Scientist: The target is a Rha family transcriptional regulator from the Bacillus cereus group, and the binder is a nanobody.

Target sequence: MSRLQAIQHPVSHLVFLEGNDLVTDSLTVADVFNKRHADVLKSIESLNCSKEFSERNFSLAEYKDAQQKIRPKYLLKRDGLMFWLWDIRVKELLK

Starting nanobody: QVQLQESGGGLVQPGGSLRLSCAASGTISDSSILGWYRQAPGKERELVASIGNKFGTNYAESVEGRFTISRDNVKNTLYLQMNSLKPEDTAMYYCRDMTTDSWGQGTQVTVSS

Predicted starting complex, target first:
Amino acid sequence: MSRLQAIQHPVSHLVFLEGNDLVTDSLTVADVFNKRHADVLKSIESLNCSKEFSERNFSLAEYKDAQQKIRPKYLLKRDGLMFWLWDIRVKELLK
Amino acid sequence: QVQLQESGGGLVQPGGSLRLSCAASGTISDSSILGWYRQAPGKERELVASIGNKFGTNYAESVEGRFTISRDNVKNTLYLQMNSLKPEDTAMYYCRDMTTDSWGQGTQVTVSS
């Protein structure tokens, strides 16, 4: 069940260095790009990239929402985020 | 509304193996993230393993190396292969479509000599 109104987007302080790479998560991506988290998850799962690239740049994780339900999220490295951005830009242009 | 039904549970000796299946009554989306949970008597339900369509798997530390999650998108079926079973694996096992928050009814796994 989704709510379309009054969703409080988190301000991103979840960016961490992993070696020399910045890491973010799909919740932060959803907030920054004004998209529903469920839609971000669907778009990540639908990316057309190699298995090696996917495993290197995306990690499946979980979080507890405000109602204490366990929900999935993705962690993204910089290259994963950049590829995701290019993918959604291409799909918007083809509309 | 998609319904999920687990099967494959039963009684097994320590060190044994079981393969759980979770069949869906309809099409599970390619973008769904799926998981197996378990609940032992007197404990909270815990995530055992999860799987995305393309991006690999995540396992609880207690089962890593012994359990394998997999999915067959053609058959709309989620699997859990459980090897080297221990008495502490005794629980009711549930499948879940974590994206839609849909749950199965559960299948009992009992590991006892």

How does this design sit on the target?

Colleague: Numbering runs sequentially along each chain, without an antibody scheme. In the binder's CDR1, Ser31 rests against target Lys42, and Ile33 against target Leu60 and Pro72. In CDR2, Asn53, Lys54 and Asn58 hydrogen-bond to target Glu45, Leu47 and Glu62 respectively, while Phe55 meets target Ser54. CDR3 reaches the target's Lys69, Ile70 and Pro72, and the binder's own framework Leu47 touches target Glu62. All the structures and effects we discuss are computed predictions, assessed at the interface, rather than measurements.

Scientist: With that as the baseline, what does Ser31Glu/Lys54Ile in the binder do?

Colleague: Ser31 lies against target Lys42, and Lys54 hydrogen-bonds to the backbone of target Leu47. The pair comes out behind in the prediction, with no reliable placement on the target. Isoleucine's side chain cannot make that hydrogen bond, which may matter, but either substitution could be responsible.

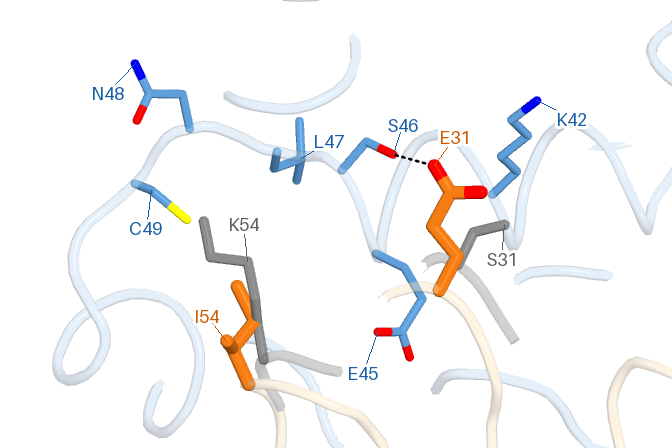
Ser31Glu/Lys54Ile near target Lys42, Glu45 and Leu47, with old side chains in gray, new ones in orange and target residues in blue. Only one of the repeated predictions is pictured each time, with dashes for its possible hydrogen bonds; a bond that most other predictions lack is treated as absent in the text.

Scientist: What about Asn53Lys/Asp101Arg?

Colleague: Asn53 bonds through its backbone to target Glu45, and Asp101 forms a salt bridge with target Lys69. This step is predicted to destabilize the complex, and the binding geometry becomes uncertain. Arginine plausibly turns attraction to Lys69 into repulsion, although its effect is not isolated.

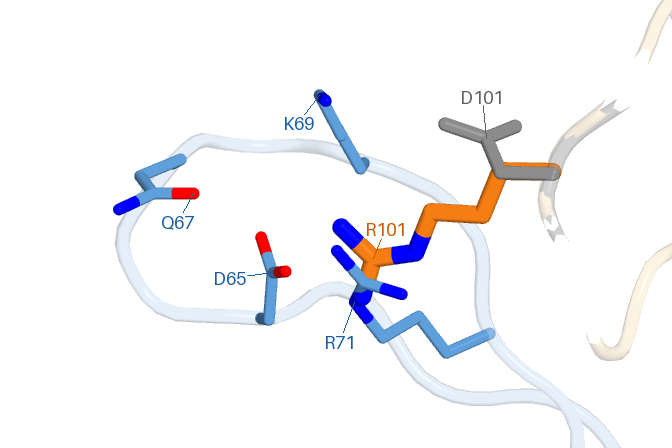
Asp101Arg, overlaid on the baseline pose, near target Asp65, Gln67, Lys69 and Arg71.

Scientist: And Ile51Gly alone?

Colleague: Ile51, in CDR2, only grazes target Leu60. The variant falls behind in the prediction and has no well-defined pose. So slight a contact hardly explains that; perhaps glycine removes internal support for the loop.

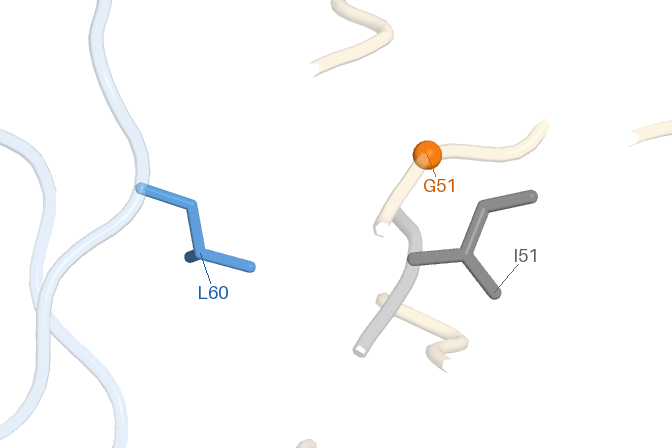
Ile51Gly beside target Leu60.

Scientist: How does the neighboring Gly52Leu fare?

Colleague: Gly52 makes faint contact with target Glu45, Leu60 and Tyr74. Leucine here is predicted to destabilize the complex. No dependable pose shows why, but its branched shape may suit this space poorly.

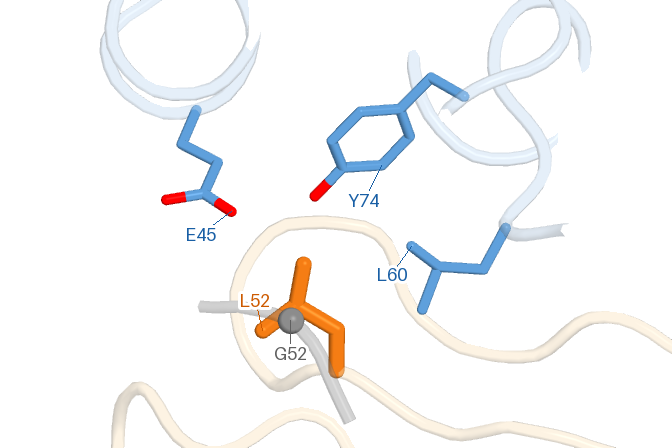
Gly52Leu with target Glu45, Leu60 and Tyr74.

Scientist: What happens with Ser31Val/Gly52Lys?

Colleague: Ser31 touches target Lys42, while Gly52 skims target Glu45, Leu60 and Tyr74. The prediction puts this step behind the baseline and leaves its placement unresolved. Partly burying lysine's charge could be costly, though valine may contribute too.

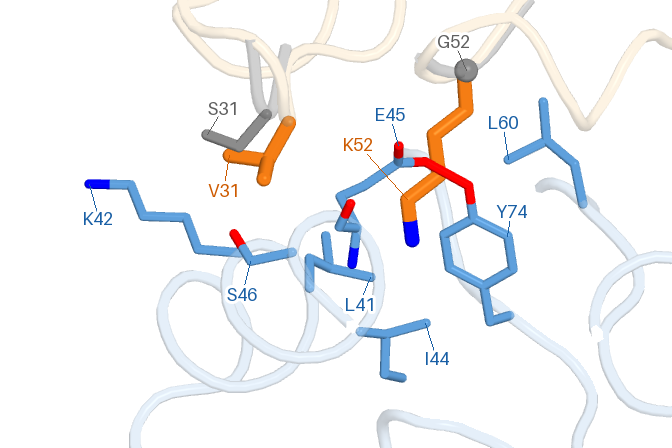
Ser31Val/Gly52Lys, overlaid on the baseline pose, near target Lys42, Glu45, Leu60 and Tyr74.

Scientist: What does Lys54Arg/Phe55Arg do?

Colleague: Lys54 bonds to the backbone of target Leu47, and Phe55 leans on target Ser54. The result is about level in the prediction, so the starting design stays. Arg54 bonds through its backbone to target Ser54. Arg55 hydrogen-bonds to that serine and the backbones of target Ile44 and Leu47, and also lies against target Glu45, Phe58 and Tyr74. The new bonds may only repay the cost of taking a charged group out of water.

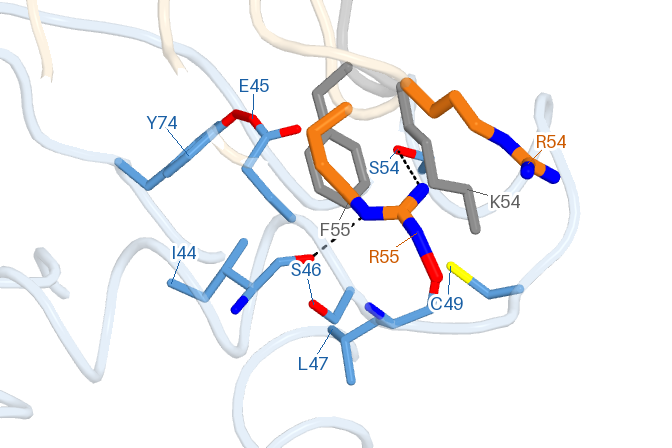
Lys54Arg/Phe55Arg among target Ile44, Glu45, Leu47, Ser54 and Tyr74.

Scientist: And Phe55Arg/Thr57Tyr?

Colleague: Phe55 touches target Ser54, while Thr57 has no consistent partner. This pair comes out ahead in the prediction and becomes the baseline. Arg55 hydrogen-bonds to the backbones of target Ile44, Glu45 and Leu47, to target Ser54, and through its own backbone to target Tyr74. It also nestles against target Phe58. Tyr57 just brushes target Leu60.

Arginine's hydrogen-bond donors seem well suited to the carbonyls exposed where a target helix ends. Still, Arg55 brings no predicted gain alongside Arg54, so adding Tyr57 or keeping Lys54 may matter as well.

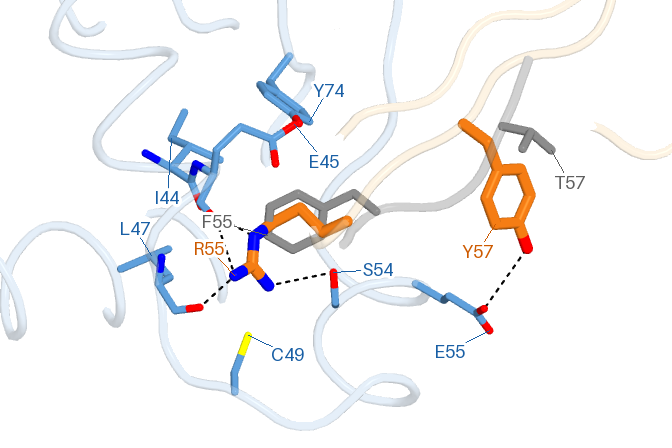
Phe55Arg/Thr57Tyr with target Ile44, Glu45, Leu47, Ser54 and Tyr74.

Scientist: From there, what about Gly52Asp/Gly56Leu?

Colleague: Both glycines lightly touch target Leu60 and Tyr74, and Gly52 also grazes target Glu45. Predicted stability is essentially unchanged, and the pair is not kept. Asp52 hydrogen-bonds to Tyr74, and Leu56 fits against target Ser54, Glu55, Phe58, Leu60 and Tyr74. However, binder Lys54 and Arg55 lose hydrogen bonds to Glu45, so gains and losses may cancel.

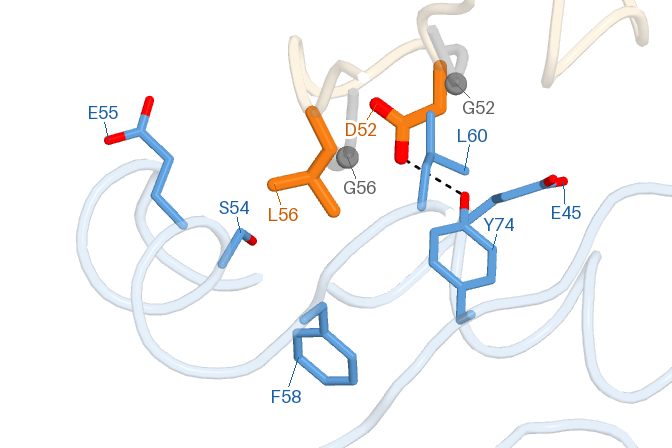
Gly52Asp/Gly56Leu near target Glu45, Ser54, Phe58, Leu60 and Tyr74.

Scientist: What does Gly52Asn do by itself?

Colleague: It replaces the same glycine at the edge of target Glu45, Leu60 and Tyr74. It comes out far behind in the prediction, without a trustworthy pose. The contacts don't explain why it differs so much from the similarly sized aspartate, though that comes with Leu56.

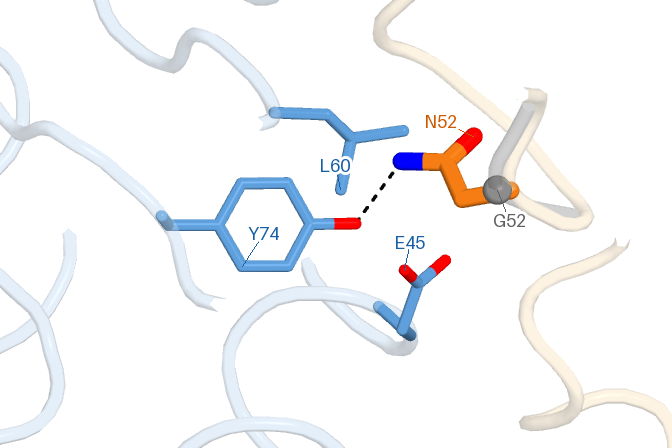
Gly52Asn beside target Glu45, Leu60 and Tyr74.

Scientist: How about Gly56Leu/Met98Phe?

Colleague: Gly56 skims target Leu60 and Tyr74, and Met98 in CDR3 rests on target Pro72. The pair is predicted to destabilize the complex severely, leaving no convincing arrangement. A rigid ring may fit poorly where flexible methionine does, or Leu56 may be tolerated only with Asp52.

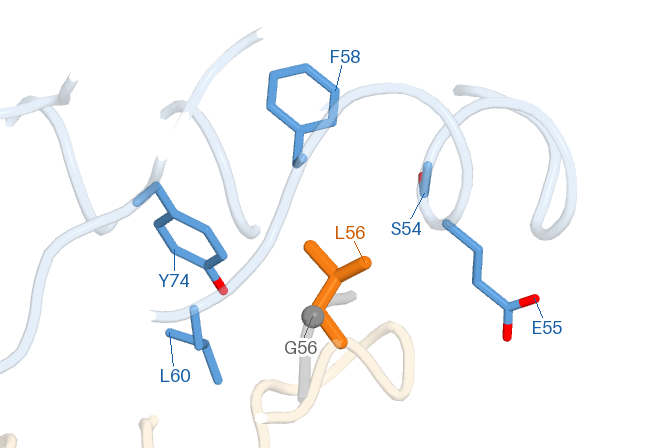
Gly56Leu with target Ser54, Glu55, Phe58, Leu60 and Tyr74.

Scientist: What is the effect of Ile33Tyr/Ser50Val?

Colleague: Ile33 sits against target Leu60 and Pro72, and Ser50 hardly reaches Leu60. This step comes out behind in the prediction. Tyr33 keeps those partners, reaches target Tyr74 and hydrogen-bonds to target Glu45, while Val50 presses on Leu60. But binder Ser31 loses target Lys42, Asn53 loses its bond to Glu45, and Arg55 leaves target Phe58. The added bulk may shift its neighbors unfavorably.

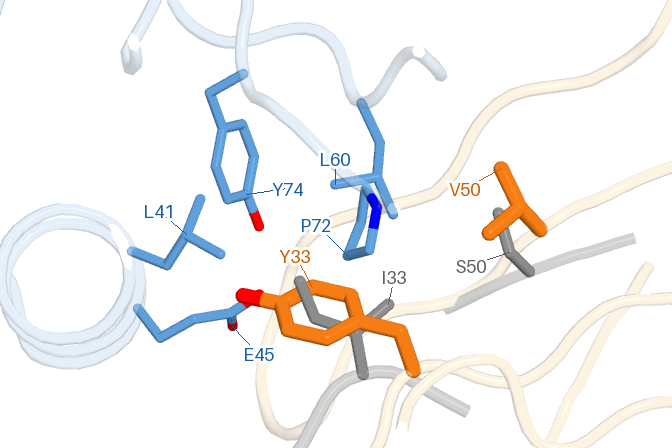
Ile33Tyr/Ser50Val near target Glu45, Leu60, Pro72 and Tyr74.

Scientist: And Ser31Asp/Asn53Arg?

Colleague: Ser31 contacts target Lys42, and Asn53's backbone bonds to target Glu45. Together the substitutions are predicted to stabilize the complex, and both join the baseline. Asp31 only grazes Lys42, Arg53 retains the backbone bond, and binder Tyr57 gains a backbone-to-backbone hydrogen bond with target Leu60. Each new charge lies near an opposite one, which may help, although no salt bridge appears and neither substitution is isolated.

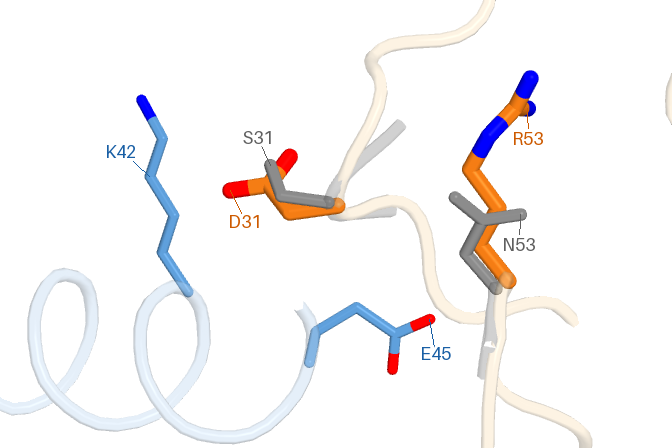
Ser31Asp/Asn53Arg beside target Lys42 and Glu45.

Scientist: What happens with Tyr57Lys/Met98Phe?

Colleague: Tyr57 makes that backbone bond with target Leu60, and Met98 lies on target Pro72. The prediction places this variant far behind, with its pose unsettled. Phe98 is common to both this step and an earlier large setback, making it suspect, but lysine might also disturb the backbone pairing.

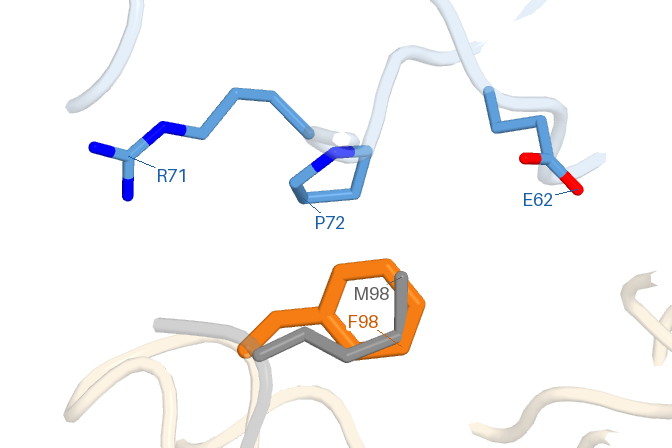
Met98Phe near target Glu62, Arg71 and Pro72.

Scientist: How does Gly52Trp fare?

Colleague: Gly52 still has only glancing contact with target Glu45, Leu60 and Tyr74. Tryptophan is predicted to stabilize the complex greatly and is carried forward. It settles against target Leu41, Leu60, Pro72 and Tyr74. Around it, binder Ile33 trades target Leu60 for Arg71, binder Leu47 leaves target Glu62, and binder Arg53 rests against Glu45 instead of hydrogen-bonding to it.

The broad, flat ring probably covers this largely hydrophobic patch well enough to repay the rearrangement. Leucine's result suggests that hydrophobicity alone is insufficient, and setbacks with smaller residues need not mean a position lacks room.

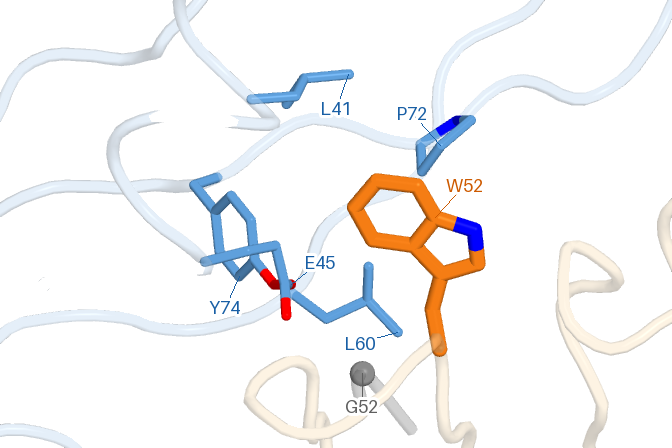
Gly52Trp among target Leu41, Glu45, Leu60, Pro72 and Tyr74.

Scientist: What about Ile33Val/Arg96Ser?

Colleague: Ile33 now contacts target Glu62, Ile70, Arg71 and Pro72, while Arg96 just brushes Ile70. The prediction is roughly a tie, so the baseline stands. Val33 keeps Glu62 and Pro72, Ser96 has no lasting contact, and binder Thr99 gains a hydrogen bond to Ile70's backbone, possibly offsetting the lost packing.

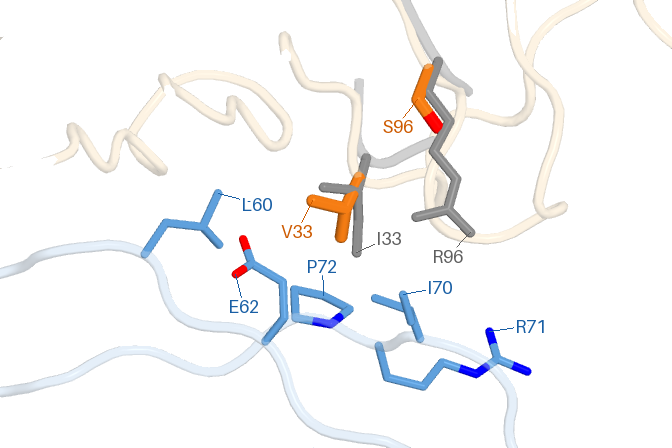
Ile33Val/Arg96Ser with target Glu62, Ile70, Arg71 and Pro72.

Scientist: And Trp52Ala/Asn58Arg?

Colleague: Trp52 covers target Leu41, Leu60, Pro72 and Tyr74, and Asn58 now rests on Leu60. This pair comes out far behind in the prediction and cannot be placed reliably. Losing the ring is the likely cause, since alanine cannot span that patch, though Arg58 may add to the loss.

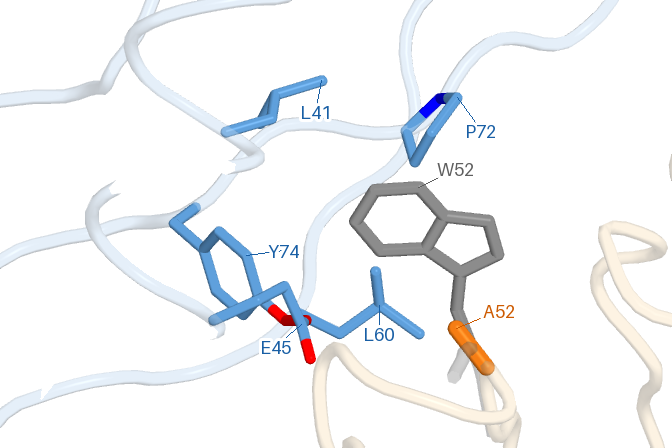
Trp52Ala, overlaid on the baseline pose, near target Leu41, Leu60, Pro72 and Tyr74.

Scientist: Which design is best overall?

Colleague: The one carrying Ser31Asp/Gly52Trp/Asn53Arg/Phe55Arg/Thr57Tyr. It comes out far ahead of the start in the prediction, with a confidently modelled interface.

Final nanobody: QVQLQESGGGLVQPGGSLRLSCAASGTISDDSILGWYRQAPGKERELVASIWRKRGYNYAESVEGRFTISRDNVKNTLYLQMNSLKPEDTAMYYCRDMTTDSWGQGTQVTVSS

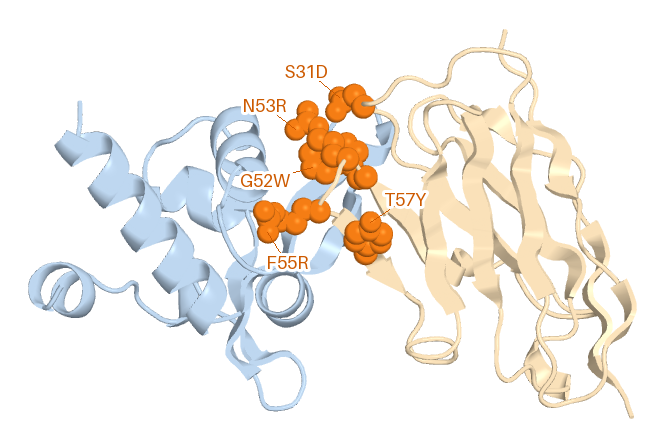
The final complex, with the target in pale blue, the binder in pale orange and side chains that differ from the start as orange spheres.

Scientist: So what does this target want from a binder?

Colleague: The predictions favor an interface led by CDR2. The clearest preference is tryptophan at binder position 52, over target Leu41, Leu60, Pro72 and Tyr74. Arginine at 55 supplies hydrogen bonds to the target backbone at Ile44, Glu45 and Leu47, and is favored together with Tyr57, whose backbone pairs with target Leu60. An acidic residue at 31 and a basic one at 53 are likewise supported only as a pair, Asp31 with Arg53.

Around that core, binder Ser50 hydrogen-bonds to target Glu62, Gly56's backbone bonds to target Tyr74, and Asn58 meets target Leu60. Moderately sized nonpolar side chains at binder 33 and 98 cover the target strands near Glu62 and Ile70.

The predictions argue against glycine at binder 51 and leucine or asparagine at 52. Paired substitutions also suggest caution with lysine or alanine at 52, aromatic rings at 33 or 98, isoleucine at 54 and charge reversal at 101. They give little reason to add contacts at the expense of those Arg55 already makes.